# Designing a nanobody against a Shewanella DUF7035 protein

The target is a DUF7035 domain-containing protein from Shewanella ulleungensis.

Target sequence: MLKLFNYLLLLFCISFDSIADDLTPPVLEGFEITTKNVDVSESSQQVTVLLTITDESSVQPPNVVAKSVLNDSSTGFGVVRLISGDNINGTWEVKLTVPKGATAGEWRVSLFPLTDIAGNSTSFGPGVQFDNSFFVGSNSSDLD

Starting nanobody, numbered sequentially: EVQLVESGGGLVQAGGSLRLSCVASGITFSSNPLAWYRQPPGNERDWVATIFDEFAFFADSVKGRFTVSRDNAKNTLYLQMNSLEPEDTATYYCWDDFFQIWGQGTLVTVSS

Backbone model:
């Protein structure tokens, strides 16, 4: 009888510990493109984006890409690493590679919705805008 | 004038399906990151799905039930919604992340 009671207590505790109820999405506290101009005439170049993110349960690594405004030339997904803090309050570095000879001119960064391990996601909503542009240079000719 | 126009919303029974469309004019979607959001009555606008290139991402609440696709020849983004539930009731909005432009929305009502 006493041993059976102890097993029921253990099972009861384990069951409650498995329930996740985090209803708070990740918060983007900061967004900065630190590399506003690159020249890819002779080699590929990296564009760095810094993201400061808070969350109660743990944010998943952010997904970031960039694309030319002129065509479908793109970086693909950036290489992401946590450079300070942690998955609850941290700064993430994203390195985007612009290929050698890529389309010159304006490019824009897209930040996909942030998600956490509890299944919440950040919505940026109407009117949320940030400076998401950088410029790609080449040995372009002067027409005049 | 740049516009995104959603369509395909309506009343559907629980367990049913709907396909939403978002047509762009004044811009070309190209390979832009495109998304669907939804706003339940009296609530904030929530992310549903994003498509970029061949990759698709979904909110946990719709994974396995919804799919997203694009037809660049028609300049159209699609959302296929299956196994609909009453909590899927919302106004659904198209978002072009590259140009940072919203559509006007289409209402989906899922009845028990």
């Amino acid at each position: 009888m006493l041993k059976l009671f102890n097993y029921l207590l253990l099972l009861f505790c384990i069951s409650f510990d498995s329930i996740a109820d985090d209803l708070t999405p990740p918060v983007l506290e900061g967004f900065e493109i630190t590399t506003k101009n690159v020249d890819v005439s002779e080699s590929s170049q990296q564009v760095t984006v810094l993201l400061t993110i808070t969350d109660e349960s743990s944010v998943q690594p952010p997904n970031v890409v960039a694309k030319s405004v002129l065509n479908d030339s793109s970086t693909g997904f950036g290489v992401v690493r946590l450079i300070s803090g942690d998955n609850i309050n941290g700064t993430w570095e994203v390195k985007l590679t612009v290929p050698k000879g890529a389309t010159a001119g304006e490019w824009r960064v897209s930040l996909f919705p942030l998600t956490d391990i509890a299944g919440n996601s950040t919505s940026f909503g109407p009117g949320v805008q940030f400076d998401n542009s950088f410029f790609v240079g080449s040995n372009s000719s002067d027409l005049d | 004038e740049v516009q995104l126009v959603e369509s395909g919303g309506g009343l559907v029974q629980a367990g049913g399906s709907l396909r939403l469309s978002c047509v762009a004019s004044g811009i070309t979607f190209s390979s832009n990151p495109l998304a669907w959001y939804r706003q339940p009555p009296g609530n904030e606008r929530d992310w549903v799905a994003t498509i970029f290139d061949e990759f698709a991402f979904f909110a946990d609440s719709v994974k396995g039930r919804f799919t997203v696709s694009r037809d660049n020849a028609k300049n159209t983004l699609y959302l296929q919604m299956n196994s609909l539930e009453p909590e899927d009731t919302a106004t659904y909005y198209c978002w072009d992340d590259f140009f940072q432009i919203w559509g006007q929305g289409t209402l989906v009502t899922v009845s028990s």

All structures and binding outcomes here come from a structure prediction model, not from measurement.

## Trial 1

What happens when the nanobody receives S31T in CDR1, F55Y in CDR2 and F99L in CDR3?

Prediction: Modelled binding is about the same. T31 keeps the hydrogen bond to target D72 and adds packing against it, while Y55 reaches target F77. L99 loses a marginal contact with target R108, and binder P33 leaves target S110. Gains and losses may cancel. The starting sequence remains the working design.

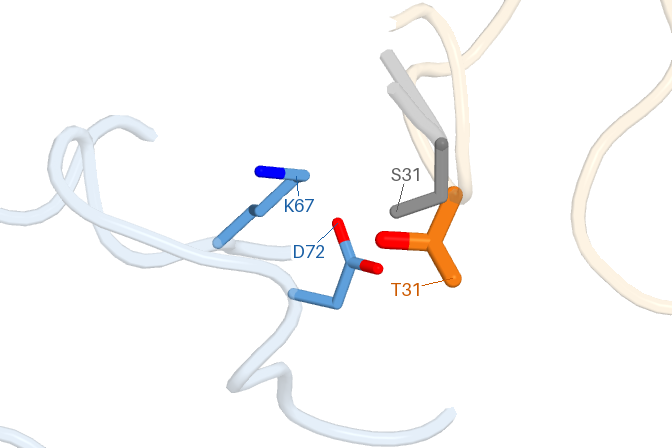
S31T beside target K67 and D72, with the old side chain gray, the new one orange and target residues blue. Each close-up shows one of several predicted models, with close polar atoms joined by dashes; the text follows the consensus of the predictions, so the two can differ.

## Trial 2

How does CDR1 respond to S30D, S31P and N32D together?

Prediction: Computed affinity decreases sharply, and the variant cannot be placed reliably on the target. Both serines originally hydrogen-bond to target D72, and binder N32 to target K67. Added negative charge near D72 or a proline-stiffened loop could be responsible, but the effects cannot be separated.

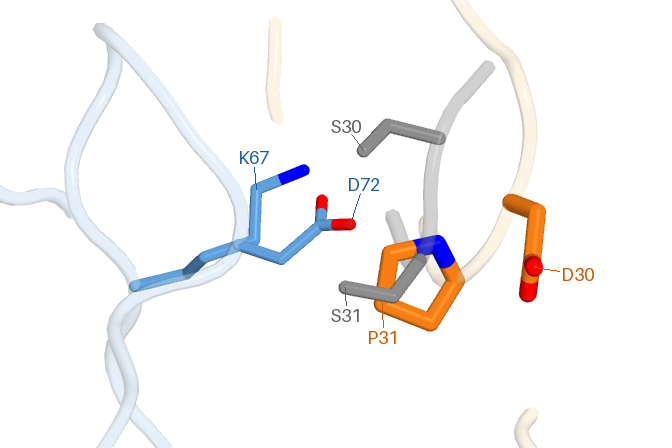
S31P and S30D near target K67 and D72.

## Trial 3

What follows from pairing S30D in CDR1 with F98Q in CDR3?

Prediction: The variant scores level with the working design. D30 trades a hydrogen bond to target D72 for a like-charge approach. Where F98 lay against target K67, V69 and R108, Q98 keeps the R108 packing and hydrogen-bonds to the backbone of target K67 and S68. These polar contacts may offset the losses. Neither replacement is kept.

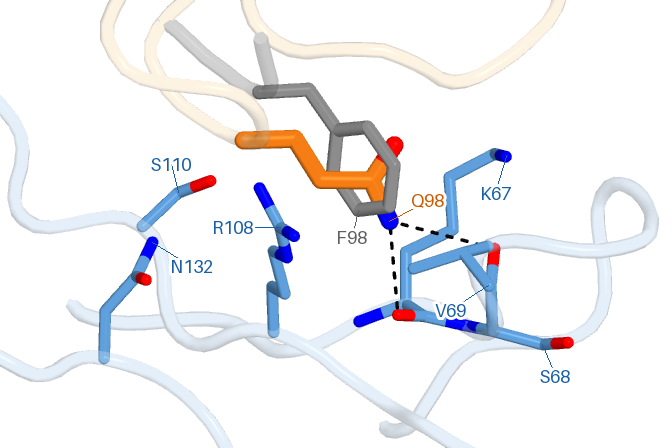
F98Q among target K67, S68, V69, R108 and N132.

## Trial 4

What does F98Y in CDR3 do on its own?

Prediction: The modelled interaction gets weaker. Y98 still rests against target K67 and R108, but exchanges target V69 for S110 and adds a backbone hydrogen bond to target N132. Tyrosine differs only by a hydroxyl, which may make the ring sit less favorably in this site.

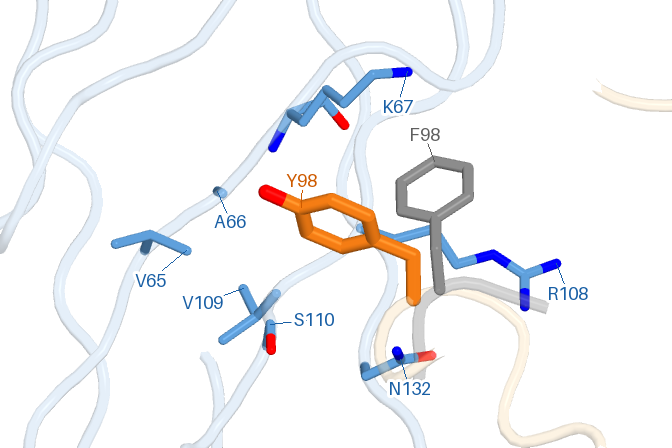
F98Y with target K67, R108, S110 and N132.

## Trial 5

How does the design fare with F52Y and F55R in CDR2 and Q100R in CDR3?

Prediction: Computed affinity increases, and this becomes the working design. Y52 retains target V65 and F112 and adds F77. R55 also lies against target F77, whereas F55 had no stable partner. R100 gives up glutamine's packing on target Q129 to hydrogen-bond with the backbone of target F124 and G125.

Arginine suits both aromatic faces and backbone carbonyls. However, the pose also shifts, bringing binder W47 to target T115 and binder F57 to target N63, so no single replacement earns the credit.

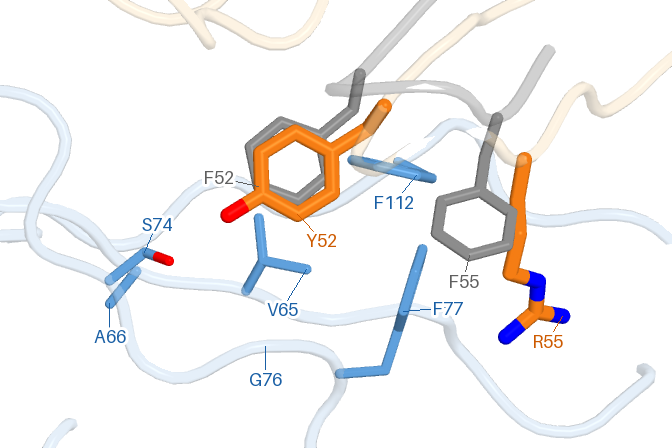
F52Y and F55R near target V65, F77 and F112.

## Trial 6

Does lengthening an acidic CDR2 side chain, D53E, matter?

Prediction: The variant is expected to be a weaker binder. D53 only grazes target F77, and E53 only grazes target S74. The charge is unchanged, and these faint contacts do not explain the decline.

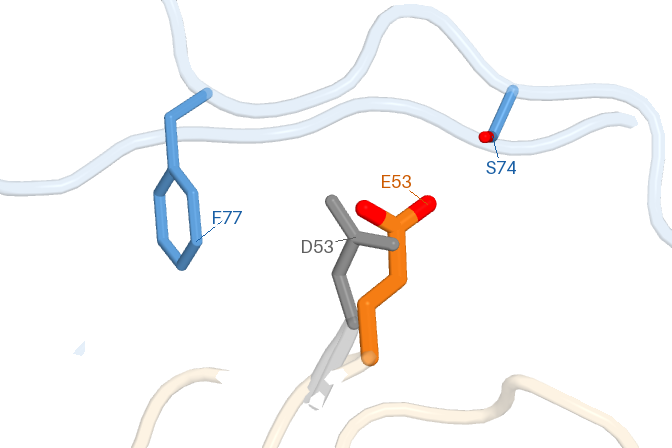
D53E beside target S74 and F77.

## Trial 7

What is the effect of R55I in CDR2 combined with F98Y in CDR3?

Prediction: Modelled binding is much weaker. The shorter, branched I55 scarcely reaches target F77. Y98 hydrogen-bonds to the backbone of target S68 and V69 but stops packing against R108. Binder W47 and F57 also lose target T115 and N63, respectively. F98Y was unfavorable alone, so it probably contributes here.

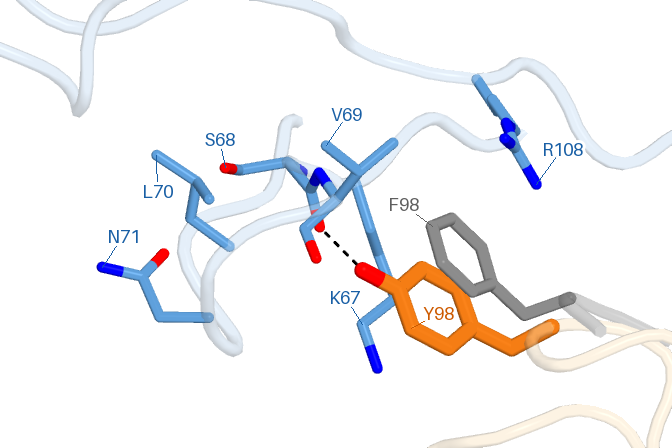
F98Y with target K67, S68, V69 and R108.

## Trial 8

What comes of one replacement in each CDR: S31T, Y52R and F98N?

Prediction: The variant scores far below the working design, and no dependable pose emerges. Y52 had covered target V65, F77 and F112, and F98 had covered target K67, V69 and R108. Exchanging both rings for polar groups is a likelier cause than S31T, which preserved the bond to target D72 in trial 1.

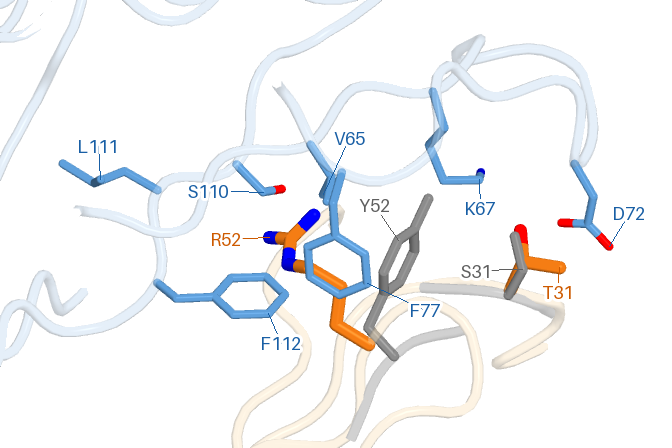
Y52R and S31T, laid onto the earlier design's pose, near target V65, D72, F77 and F112.

## Trial 9

How do two aromatic replacements, F58Y in CDR2 and F99W in CDR3, affect binding?

Prediction: The modelled interaction gets stronger, and both enter the working design. Position 58 has no lasting target contact before or after. F99 had none either, while the larger W99 just brushes target V69 and R108. Such light contact does not clearly account for the gain, and either replacement could contribute.

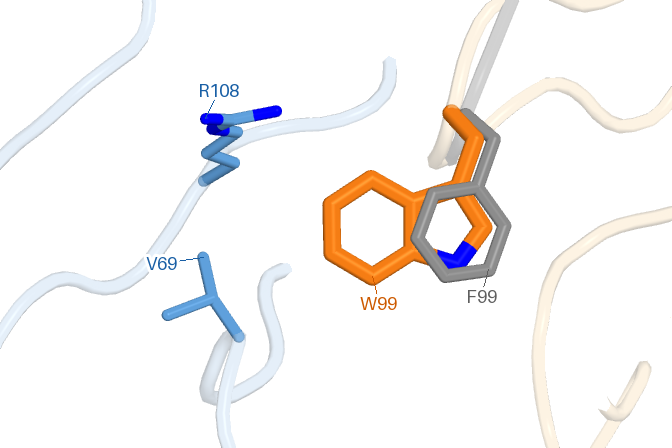
F99W beside target V69 and R108.

## Trial 10

What happens with Y52I in CDR2 plus W95F and F98L in CDR3?

Prediction: Computed affinity decreases greatly. I52 keeps target V65 and F112 but loses F77. W95 had rested on target G125 and P126, whereas F95 hardly reaches G125. L98 holds target K67 and V69 but swaps packing against R108 for a backbone hydrogen bond. All three side chains shrink, so the combined loss of packing is a plausible cause.

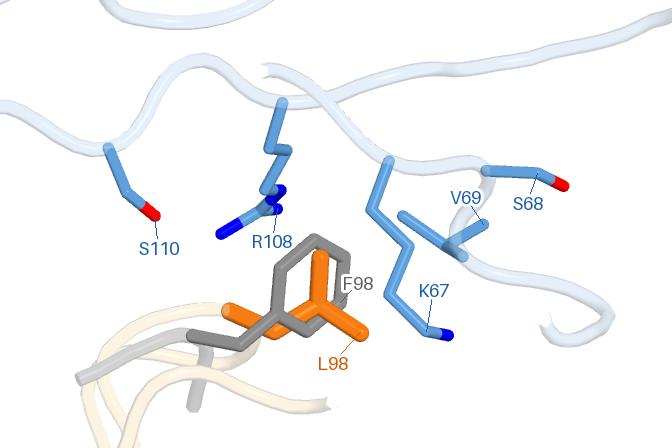
F98L among target K67, V69 and R108.

## Trial 11

How does N32W in CDR1 work alongside F98D in CDR3?

Prediction: The variant is expected to be a weaker binder. W32 exchanges a hydrogen bond to target K67 for broad packing across target V65, A66, K67, S74 and S110. D98 forms a salt bridge with K67, but loses target V69 and R108 and approaches the negative target D72. The pose shifts, and binder S31 loses part of its contact with D72. Repulsion and lost packing may outweigh the new contacts.

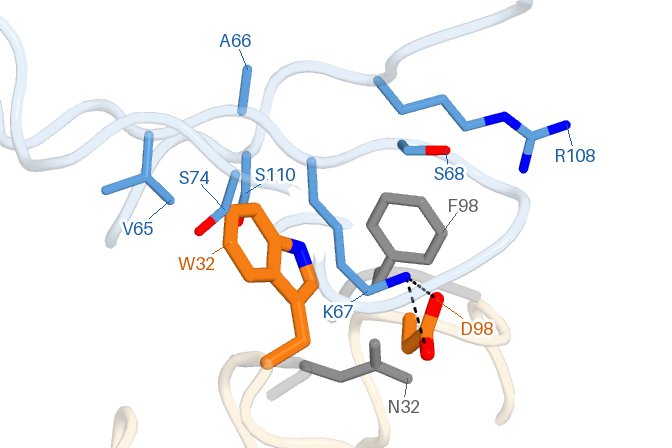
N32W and F98D near target V65, K67, S74, R108 and S110.

## Trial 12

What does the single CDR3 replacement F98A do?

Prediction: Modelled binding is far weaker, with no trustworthy placement of the nanobody. A methyl group is probably too short to span target K67, V69 and R108 as phenylalanine does. Although lysine and arginine are charged, their long carbon stems can join valine in offering a nonpolar surface.

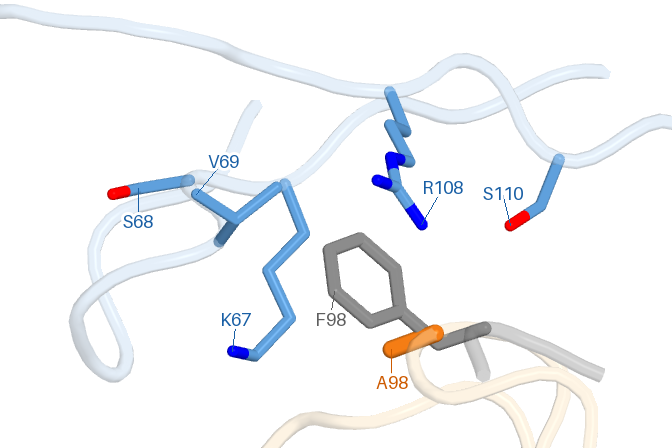
F98A with target K67, V69 and R108.

## Trial 13

What happens when S31G removes a side chain from CDR1?

Prediction: Computed affinity increases, and G31 joins the working design. S31 had packed against target D72 and hydrogen-bonded to it through both side chain and backbone. G31 merely skims target K67 and D72, but binder S30 regains its hydrogen bond to D72. Glycine's flexibility may let the loop present that neighbor better.

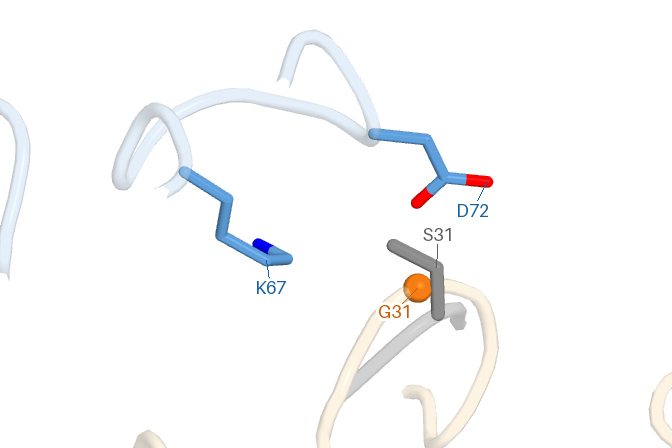
S31G beside target K67 and D72.

## Trial 14

How does F98L in CDR3 fare by itself?

Prediction: Modelled binding is essentially unchanged, and F98 stays. L98 packs against target K67, losing the packing with V69 and R108 but making a backbone hydrogen bond to R108. Other binder residues may compensate: W99 settles against target R108, while Y52 and D97 hydrogen-bond to target S74 and S110, respectively. This suggests that leucine alone does not explain trial 10.

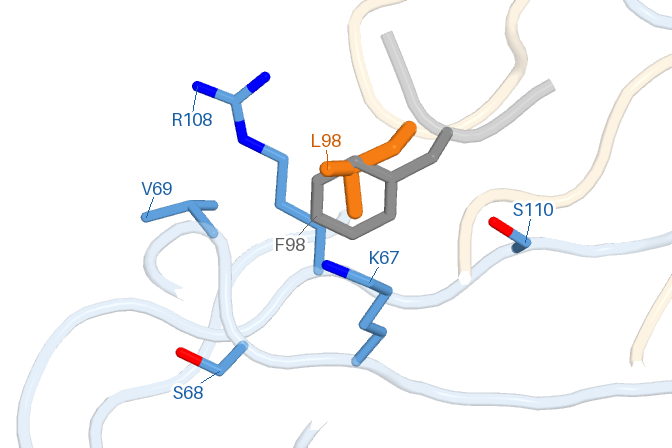
F98L near target K67, V69, R108 and S110.

## Trial 15

What results from T50P and Y52F in CDR2 with F98W in CDR3?

Prediction: The variant scores far below the working design, and its pose is too uncertain to interpret. T50 and Y52 had both pressed against target F112, and F98 against target K67, V69 and R108. Proline could distort the backbone, or tryptophan could crowd its site, but neither is tested alone.

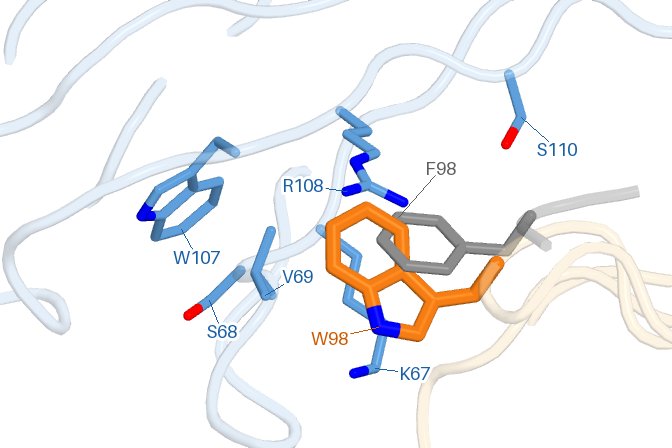
F98W among target K67, V69, W107 and R108.

## Trial 16

What is the effect of exchanging two arginines, R55Q in CDR2 and R100F in CDR3?

Prediction: Computed affinity holds about steady, and the working design is retained. Q55 keeps only a trace of the contact with target F77. F100 cannot make arginine's hydrogen bonds to the backbone of target F124, G125 and V128, and leans on V128 instead. Binder D97 adds a backbone hydrogen bond to target S110. Neither arginine appears indispensable.

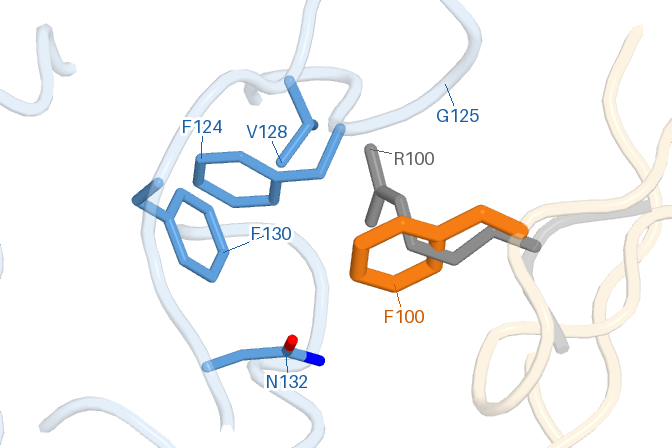
R100F beside target F124, G125 and V128.

## Trial 17

How does the design respond to G31K in CDR1 and R100L in CDR3?

Prediction: The modelled interaction gets weaker. K31 gains packing and a backbone hydrogen bond with target D72, but no salt bridge. L100 trades arginine's hydrogen bonds for contact with target G127. Binder W95 also loses target G125 and P126, and binder W47 loses target T115. Poorer packing or a less flexible CDR1 could be responsible.

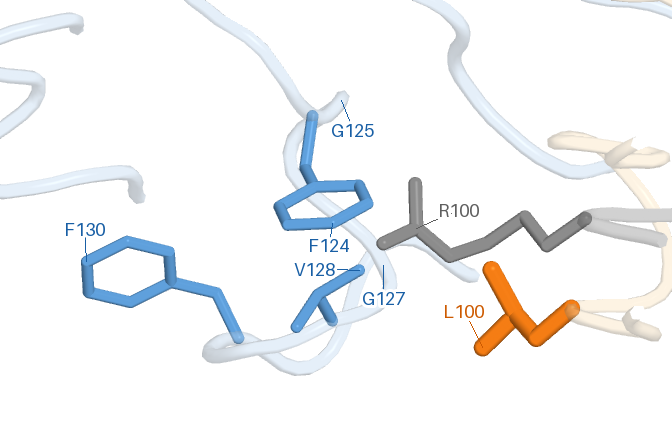
R100L near target F124, G125, G127 and V128.

## What this target wants from a binder

The best design comes from trial 13 and carries S31G, F52Y, F55R, F58Y, F99W and Q100R. It is expected to be a much stronger binder than the starting nanobody, and its interface is predicted with confidence.

Final sequence: EVQLVESGGGLVQAGGSLRLSCVASGITFSGNPLAWYRQPPGNERDWVATIYDERAFYADSVKGRFTVSRDNAKNTLYLQMNSLEPEDTATYYCWDDFWRIWGQGTLVTVSS

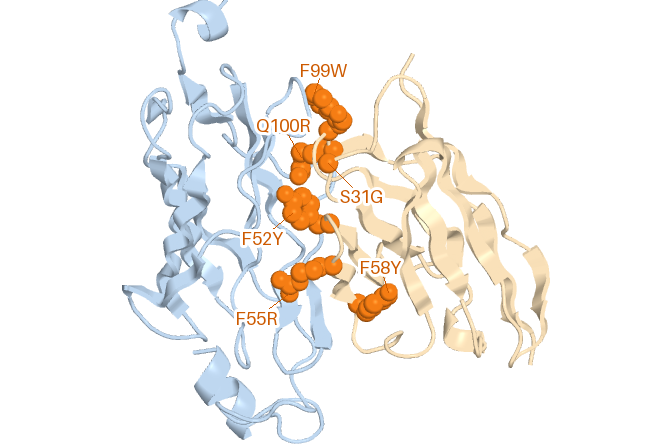
The final complex, with the target pale blue, the binder pale orange and side chains that differ from the start as orange spheres.

The predictions favor aromatic coverage of target F77 and F112 by binder Y52 and F57, supported by P33, T50 and R55. The framework takes part too: binder W47 covers target P113, T115 and S121, and binder W102 joins CDR3's W95 at target P126.

At binder position 98, they favor phenylalanine across target K67, V69 and R108, with binder W99 alongside. Leucine is tolerated, as is glutamine in the one combination tried, while tyrosine and especially alanine weaken predicted binding. Arginine at binder position 100 suits the backbone of target F124, G125 and V128, though phenylalanine paired with R55Q does about as well.

Near target D72, the predictions favor a hydrogen-bonding serine at binder position 30 and glycine at 31. They disfavor D53E and shrinking the aromatics at binder positions 52, 95 and 98 together. Proline at 31 or 50 also warrants caution, although each was tried only alongside other replacements.